# Minibinder design against a TlpA family reductase

The target was a TlpA family protein disulfide reductase from a Chloroflexota bacterium.

Target sequence: MSCAARRAASAAVTVLLLTACGAAASSHAAITSSSRPAVTGRTLEGKAVTLASWRGHPVVLVFWGAWCGPCRDEQPRLNAAYARWTAHGVAFLGVDMRDDLGAALTFQRQLHVPYASVADPDVTIAAGYDIPAAPALAFIDAQGRVGDRVLGSLGVMSDAAFDQELSGLLRGS

Starting binder sequence: MIKEKERKFTFEGKEYIVKARIEGDIITFSFRLAGSDKPKNEFEILKKYAGPNFLSEKILKRFKNELQRAFLKAAAELVKELK

Predicted starting complex, target first:
């Protein structure tokens, strides 16, 4: 262990320095593309979903939960936004934060939610997007890069501001 | 049991009130202009996810709107008082 024997390590090996470098390098390489955290999992109905399948399209991530009163209140406006933008190639994906499955499915049915949601039972997807609470939106460009995050969702964002954000993503993505 | 706490903050010469309300497993955060009953922003979290690093400075920097950041900063202080 000590340096006396390390010369023999020949020292070689030595080097010592080698060990420290290796570990650090692999961590950092993984982060450069992760301006777009992965969304991988299953919809509330059990179907596999991955955000990578929407490459070439802007995506609106909608962070919600059935336990969330403001999420319920805004859902009709989200439905209208979906109807305005889906024909323009914008995808919507819900992220259902820590829900009872039955309650989440009931929420979707009662409010006629027109897009799928991925289950986030451990809140790891939301945490990966730095989303601390619901309702919230994250805007993802066609290359998968994360743009604006809006905590409070449509409670703090006018329909015109929302539409302007998406128009910008379609032109600049 | 319902618990509530409020804190004032000032942004661009206007006074705002941030409120945290605990009801069961949910914490509701809202803010409003002082003297108004209508909140300008509301969000909720399950209480068990409001850990010590909730709304850390790293998280706050992800939000570009300055008024929202001021609100979230005040909300972060209220969370510490609720524990």
């Amino acid at each position: 262990m000590s340096c006396a024997a390390r010369r023999a390590a020949s020292a070689a090996v030595t080097v010592l320095l080698l060990t420290a470098c290796g570990a650090a390098a692999s961590s950092h390489a993984a982060i450069t593309s992760s301006s777009r955290p992965a969304v991988t999992g299953r919809t509330l109905e059990g179907k596999a979903v991955t955000l990578a399948s929407w490459r070439g399209h802007p995506v609106v991530l909608v962070f919600w939960g059935a336990w969330c009163g403001p999420c319920r209140d805004e859902q009709p406006r989200l439905n209208a936004a979906y109807a305005r933008w889906t024909a323009h190639g914008v995808a919507f994906l819900g992220v259902d934060m820590r829900d009872d499955l039955g309650a989440a499915l009931t929420f979707q049915r009662q409010l006629h939610v027109p897009y799928a949601s991925v289950a986030d039972p451990d809140v790891t997807i939301a945490a990966g997007y730095d989303i601390p609470a619901a309702p919230a939106l994250a805007f993802i460009d066609a290359q998968g890069r994360v743009g604006d995050r809006v905590l409070g969702s449509l409670g703090v964002m006018s329909d015109a501001a929302f539409d302007q954000e998406l128009s910008g993503l379609l032109r600049g993505s | 049991m319902i618990k509530e706490k409020e804190r004032k903050f000032t942004f661009e010469g206007k006074e705002y009130i941030v409120k945290a309300r605990i009801e069961g497993d949910i914490i509701t955060f809202s803010f409003r202009l002082a003297g108004s009953d209508k909140p300008k922003n509301e969000f909720e979290i399950l209480k068990k996810y409001a850990g010590p690093n909730f709304l850390s400075e790293k998280i706050l920097k992800r939000f570009k709107n300055e008024l929202q950041r001021a609100f979230l900063k005040a909300a972060a202080e209220l969370v510490k008082e609720l524990k």

Every structure and binding effect described here was predicted by computation, and none was measured.

## Binder strand 4 and the loop at position 63

Round 1 swapped binder glutamate 44 to methionine, which seemed not to matter for predicted binding. The glutamate had hydrogen-bonded to the backbone of target Gly69 and touched Pro70. Methionine traded that bond for contact with target Trp67 and Cys68, apparently an even exchange. The backbone hydrogen bond to target Ala134 remained.

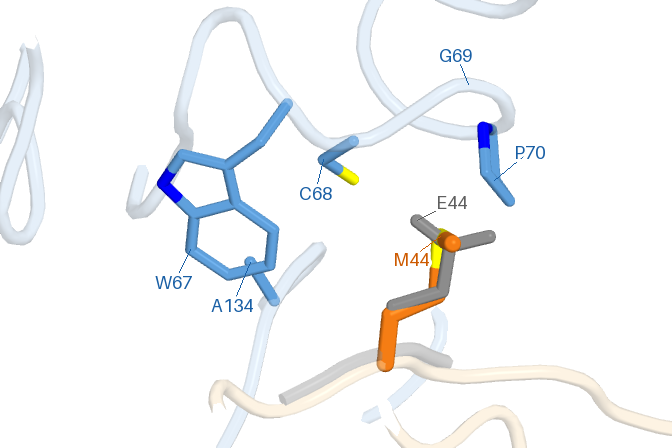
Glutamate 44 (old side chain, gray) to methionine (new, orange), with target Trp67, Cys68, Gly69, Pro70 and Ala134 in blue. Dashes in these pictures mark polar contacts in a single prediction; the discussion ignores those that don't recur across predictions.

After round 2 changed asparagine 41 to methionine, the modelled interface was plausibly as stable as before. Both side chains rested against target Val156, so the more hydrophobic one found no new partner. Neither methionine swap was kept.

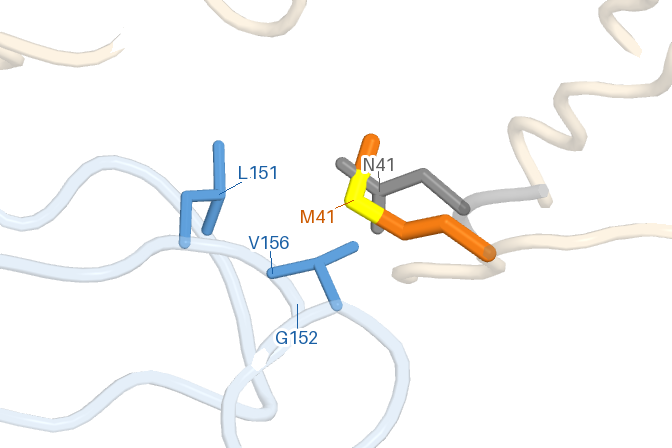
Asparagine 41 to methionine, with target Leu151, Gly152 and Val156.

Carrying phenylalanine 63 to tyrosine in round 3, the binder was predicted to be no different in strength from the parent sequence. The added hydroxyl allowed a hydrogen bond to the backbone of target Asp130, and the ring reached Val150 while staying against Arg149 and Leu151. However, both this residue and binder Ile59 left target Pro132, perhaps cancelling the gain. Phe63 stayed.

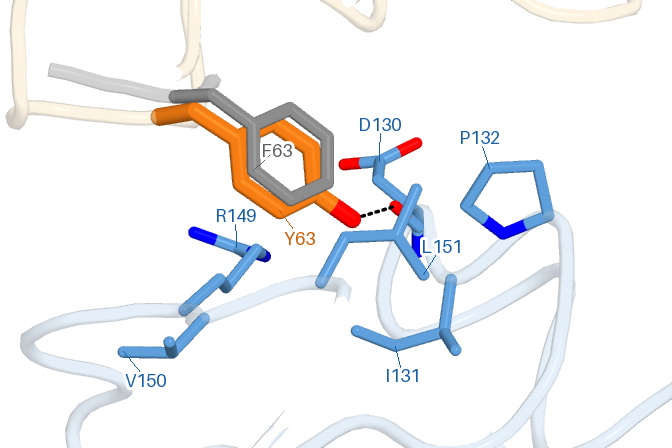
Phenylalanine 63 to tyrosine, with target Asp130, Pro132, Arg149, Val150 and Leu151.

Round 4 tried phenylalanine 43 to aspartate, and the variant bound far worse in the model. The ring had lain against target Ala133 and Leu151, a nonpolar surface with little to offer a carboxylate. That mismatch was a likely cause, although the variant could not be placed reliably enough to read its contacts. It was dropped.

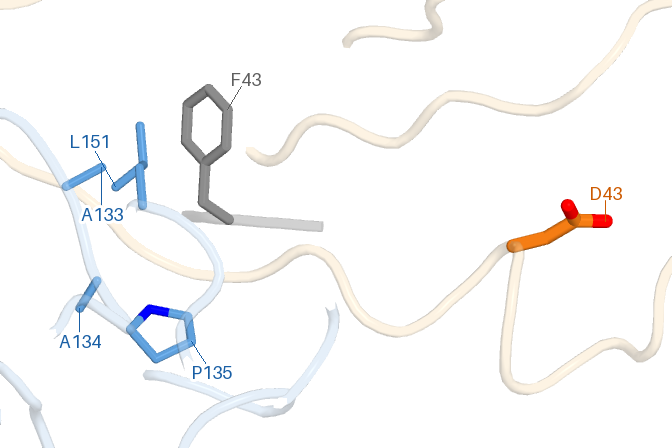
Phenylalanine 43 to aspartate, overlaid on the earlier design's pose, with target Ala133, Ala134, Pro135 and Leu151.

Once the binder acquired glutamate 44 to alanine in round 5, the complex was predicted to be more stable. Alanine gave up target Gly69 and Pro70, touched Trp67 and kept the backbone bond to Ala134. Binder Thr28 reached target Pro70, though binder Glu42 neared the like-charged target Asp73, and binder Phe54 and Ile59 lost some contact. These mixed changes did not clearly explain the gain. The variant became the parent sequence.

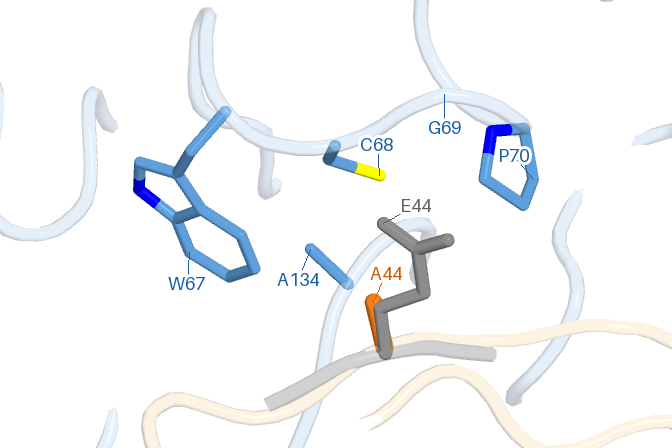
Glutamate 44 to alanine, with target Trp67, Cys68, Gly69, Pro70 and Ala134.

## The binder loops at positions 49 and 64

The tyrosine 49 to aspartate variant of round 6 gained predicted affinity. Tyrosine had leaned on target Val123, whereas aspartate formed a salt bridge with target Arg98. A negative charge probably suited this spot, where binder Lys48 also lay near the arginine. Along strand 4, binder Asn41 and Glu42 gained hydrogen bonds to the backbone of target Ser153, while Ala44 and Ile45 lost some packing. The swap was carried forward.

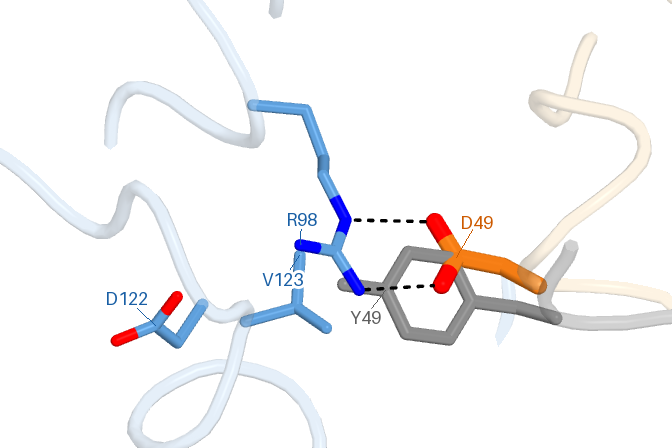
Tyrosine 49 to aspartate, with target Arg98, Asp122 and Val123.

Lysine 64 to tyrosine, in round 7, seemed to hurt predicted binding badly. The lysine had formed a salt bridge with target Asp148. Tyrosine instead touched target Val150 and Val156 and made a backbone bond to Arg149, while binder Asn41 and Glu42 lost their bonds to target Ser153. The new contacts apparently could not replace the charge pair and those strand bonds, so Lys64 stayed.

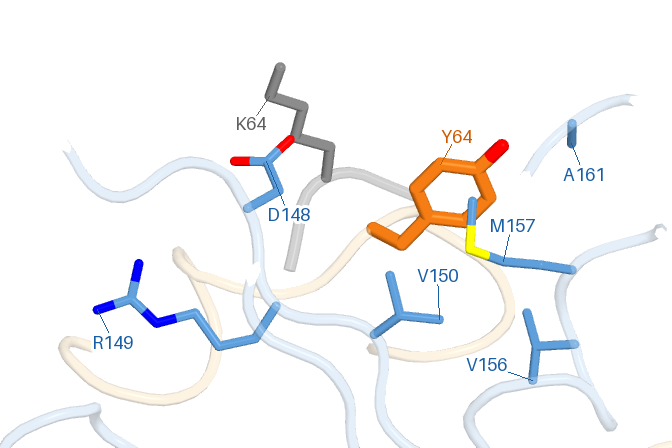
Lysine 64 to tyrosine, with target Asp148, Arg149, Val150 and Val156.

## Binder strand 4 and its surroundings

Round 8 combined phenylalanine 31 to leucine, lysine 40 to isoleucine and isoleucine 45 to valine, and the modelled interface was plausibly more stable. Position 31 had no lasting target contact in either form. Lys40 had only grazed target Gly155 and Val156, but Ile40 made a backbone hydrogen bond to Val156. Val45 settled against target Ala133, which Ile45 had merely brushed. Both new strand 4 residues were β-branched, a shape that suits strands, but no swap could be credited alone. All three entered the parent sequence.

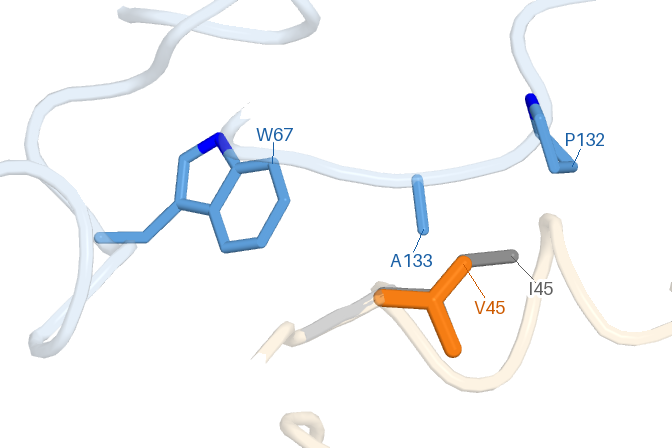
Isoleucine 45 to valine, with target Trp67, Pro132 and Ala133.

With asparagine 41 to glycine in round 9, the binder was predicted to be about as strong as the parent sequence. Asparagine had bonded to the backbone of target Leu151 and Ser153 and touched Gly152 and Val156. Glycine made only faint contact, and binder Glu42 also lost its bond to target Ser153. These bonds therefore looked dispensable, though Asn41 was retained.

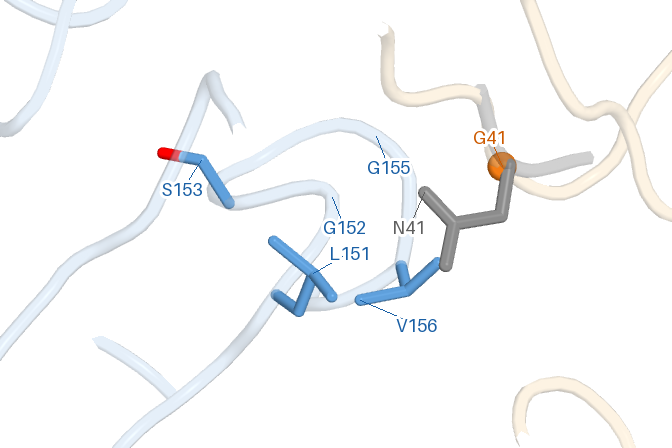
Asparagine 41 to glycine, with target Leu151, Gly152, Ser153, Gly155 and Val156.

Round 10 made three swaps, phenylalanine 43 to leucine, alanine 44 to isoleucine and lysine 64 to leucine, and the variant was predicted to bind worse. Leu43 kept target Ala133 and Leu151 and added Gly152, while Ile44 reached target Trp67, Cys68 and Pro70. Leu64 lost the salt bridge to target Asp148, and binder Phe63 left target Pro132 and Val150. The missing bridge echoed round 7, but the cause was not isolated. The set was discarded.

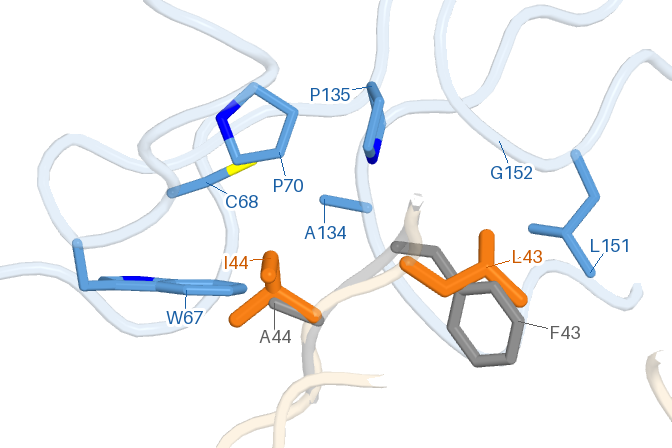
Phenylalanine 43 to leucine and alanine 44 to isoleucine, with the old binder overlaid on the new pose, beside target Trp67, Cys68, Pro70, Ala134 and Leu151.

When the binder took on phenylalanine 43 to leucine, aspartate 49 to proline and leucine 72 to phenylalanine in round 11, the computed complex was far less stable. Leu43 held target Ala133 but lost Leu151, which Phe72 touched just as Leu72 had. Proline could not form the salt bridge to target Arg98, although binder Asp25 picked one up. The changes at 43 and 49 were both suspects, and nothing was kept.

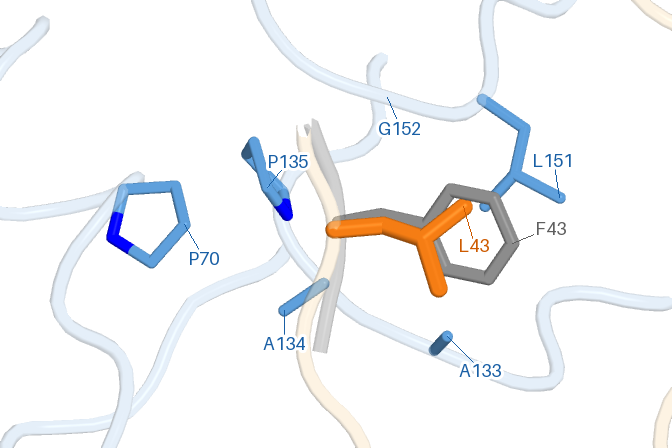
Phenylalanine 43 to leucine, with target Ala133, Ala134, Pro135, Leu151 and Gly152.

## Binder helix 2 and strand 4

The leucine 72 to tyrosine variant of round 12 kept its predicted affinity. Tyrosine still touched target Leu151 and added a hydrogen bond to its backbone. Binder Gln68 lost its own bond and contact there, so one residue seemed simply to replace another, and binder Phe63 left target Pro132. Leu72 stayed.

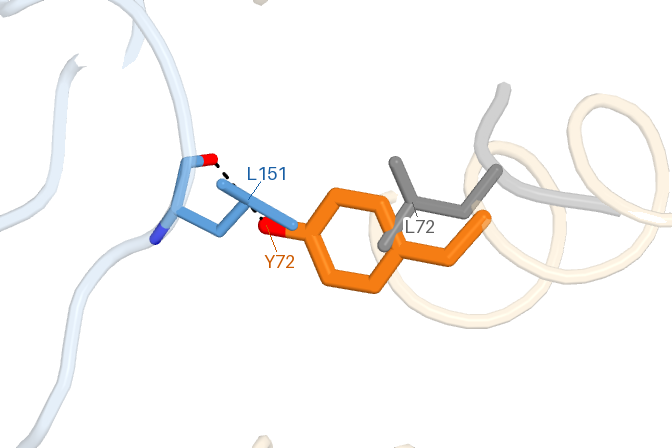
Leucine 72 to tyrosine, with target Leu151.

In round 13, glutamate 42 to lysine, valine 45 to alanine and phenylalanine 54 to methionine together seemed to hurt predicted binding. Lys42 turned a like-charge pairing with target Asp73 into a salt bridge but lost the backbone bond to Ser153. Ala45 hardly reached target Ala133, and Met54 only skimmed target Pro132, which binder Leu55 and Phe63 also left. Lost nonpolar contact may have outweighed the better charge match. The swaps were not adopted.

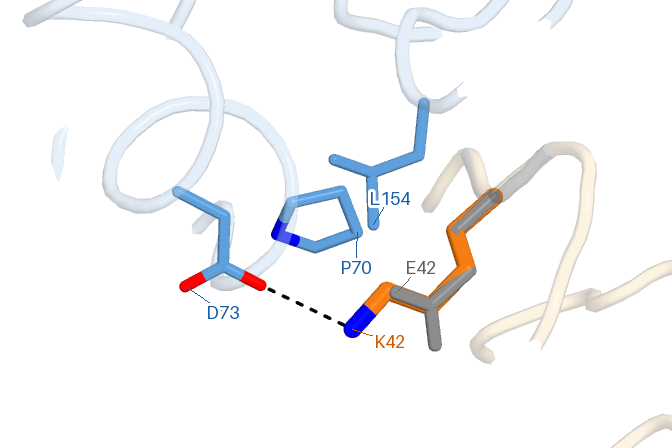
Glutamate 42 to lysine, with the old binder overlaid on the new pose, beside target Pro70, Asp73 and Leu154.

After asparagine 41 to aspartate in round 14, the predicted interface was plausibly as stable as before. Aspartate gave up the bond to target Leu151 but bonded to Ser153 and the backbone of Gly155 and Val156. Carboxylates readily accept such bonds from loops, yet as with methionine and glycine, the side chain here mattered little. The parent sequence was unchanged.

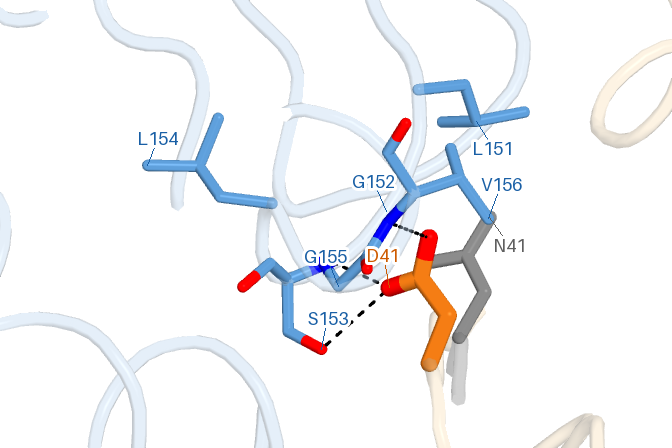
Asparagine 41 to aspartate, with target Leu151, Gly152, Ser153, Gly155 and Val156.

Carrying alanine 44 to glutamate in round 15, the binder was expected to be no different in strength from the parent sequence. Glutamate recovered its contacts with target Gly69 and Pro70 and kept the backbone bond to Ala134. Alanine's advantage in round 5 thus seemed to depend on the surrounding sequence. Ala44 stayed.

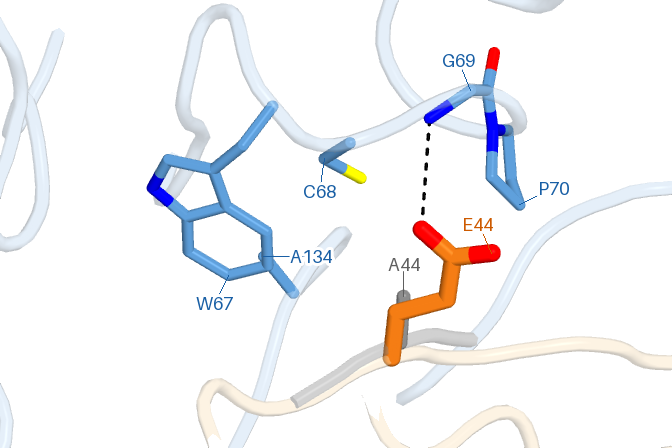
Alanine 44 to glutamate, with target Trp67, Cys68, Gly69, Pro70 and Ala134.

## Around target Arg98 and Asp130

Round 16 swapped aspartate 49 to tyrosine, and the variant bound worse in the model. Tyrosine touched target Arg98 and hydrogen-bonded to it, but the salt bridge was gone, as was binder Lys48's packing against the arginine. Together with round 6, this suggested that the charge itself mattered. Asp49 was retained.

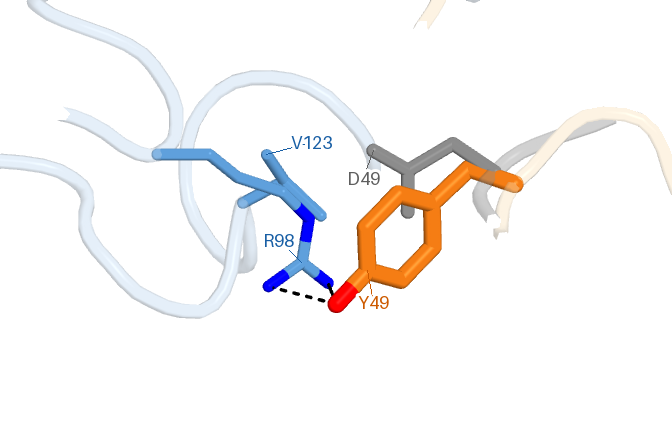
Aspartate 49 to tyrosine, with target Arg98 and Val123.

With isoleucine 40 to threonine, phenylalanine 43 to leucine and aspartate 49 to asparagine in round 17, the complex was predicted to be less stable. Thr40 lost the backbone bond to target Val156, and Leu43 kept target Leu151 but lost Ala133. Asn49 offered target Arg98 a neutral hydrogen bond in place of the salt bridge. Any of these could have contributed, and all three were dropped.

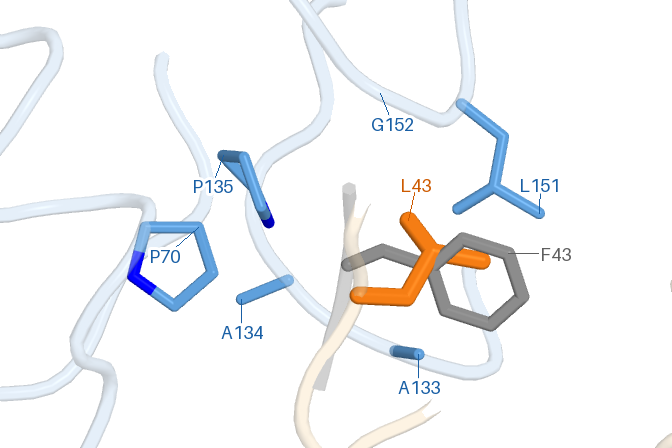
Phenylalanine 43 to leucine, with target Ala133, Ala134, Pro135, Leu151 and Gly152.

The arginine 62 to alanine variant of round 18 kept its predicted affinity. Arginine had formed a salt bridge with target Asp130 while lying near the like-charged target Arg149. Alanine still touched both, and removing attraction and repulsion together may have balanced out. Arg62 stayed.

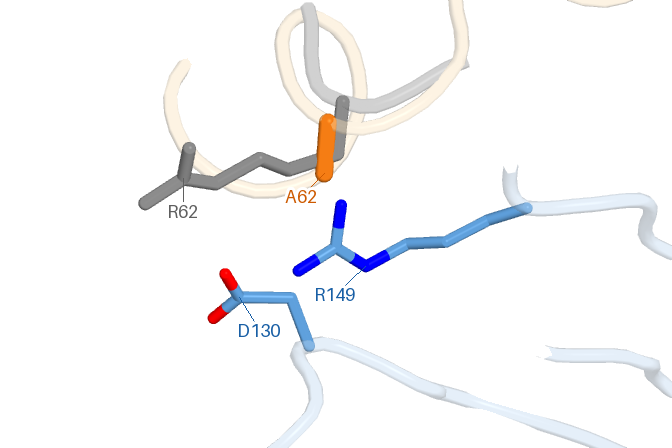
Arginine 62 to alanine, with target Asp130 and Arg149.

## The whole complex

The best design came from round 8 and carried Leu31, Ile40, Ala44, Val45 and Asp49. It was predicted to bind far better than the starting binder, with a confidently modelled interface.

Final binder sequence: MIKEKERKFTFEGKEYIVKARIEGDIITFSLRLAGSDKPINEFAVLKKDAGPNFLSEKILKRFKNELQRAFLKAAAELVKELK

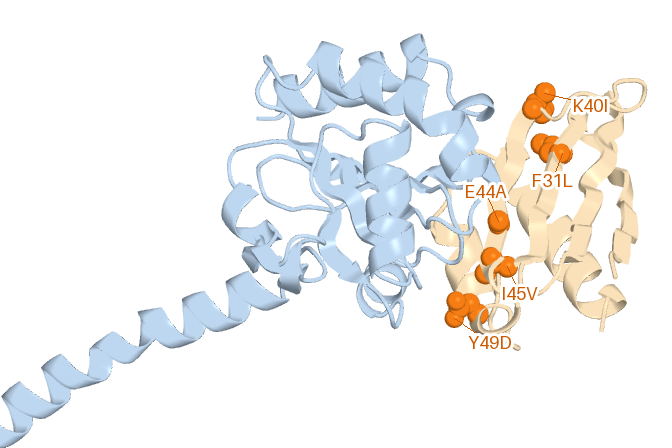
The final complex, with the target pale blue, the binder pale orange and side chains that differ from the start as orange spheres.

## What the target wanted

The predictions favored a binder strand held by backbone hydrogen bonds to target Ala134, Ser153 and Val156, with binder Phe43 covering target Ala133 and Leu151. Aspartate at 43 was strongly disfavored. Leucine there appeared only in combined swaps, all predicted to be weaker. Binder Ile40 and Val45 were favored as part of a set, and binder Phe54, Leu55, Ile59 and Phe63 gave nonpolar cover to target Pro132.

The predictions also favored a negative side chain at binder position 49, facing target Arg98, and lysine at binder position 64, facing target Asp148. Every variant that removed either charge fared worse, so neutral replacements looked best avoided.

Binder position 41 tolerated varied side chains, 44 accepted small or long ones, 62 accepted alanine, and 63 and 72 accepted tyrosine. Adding side-chain hydrogen bonds at these tolerant positions brought no predicted gain.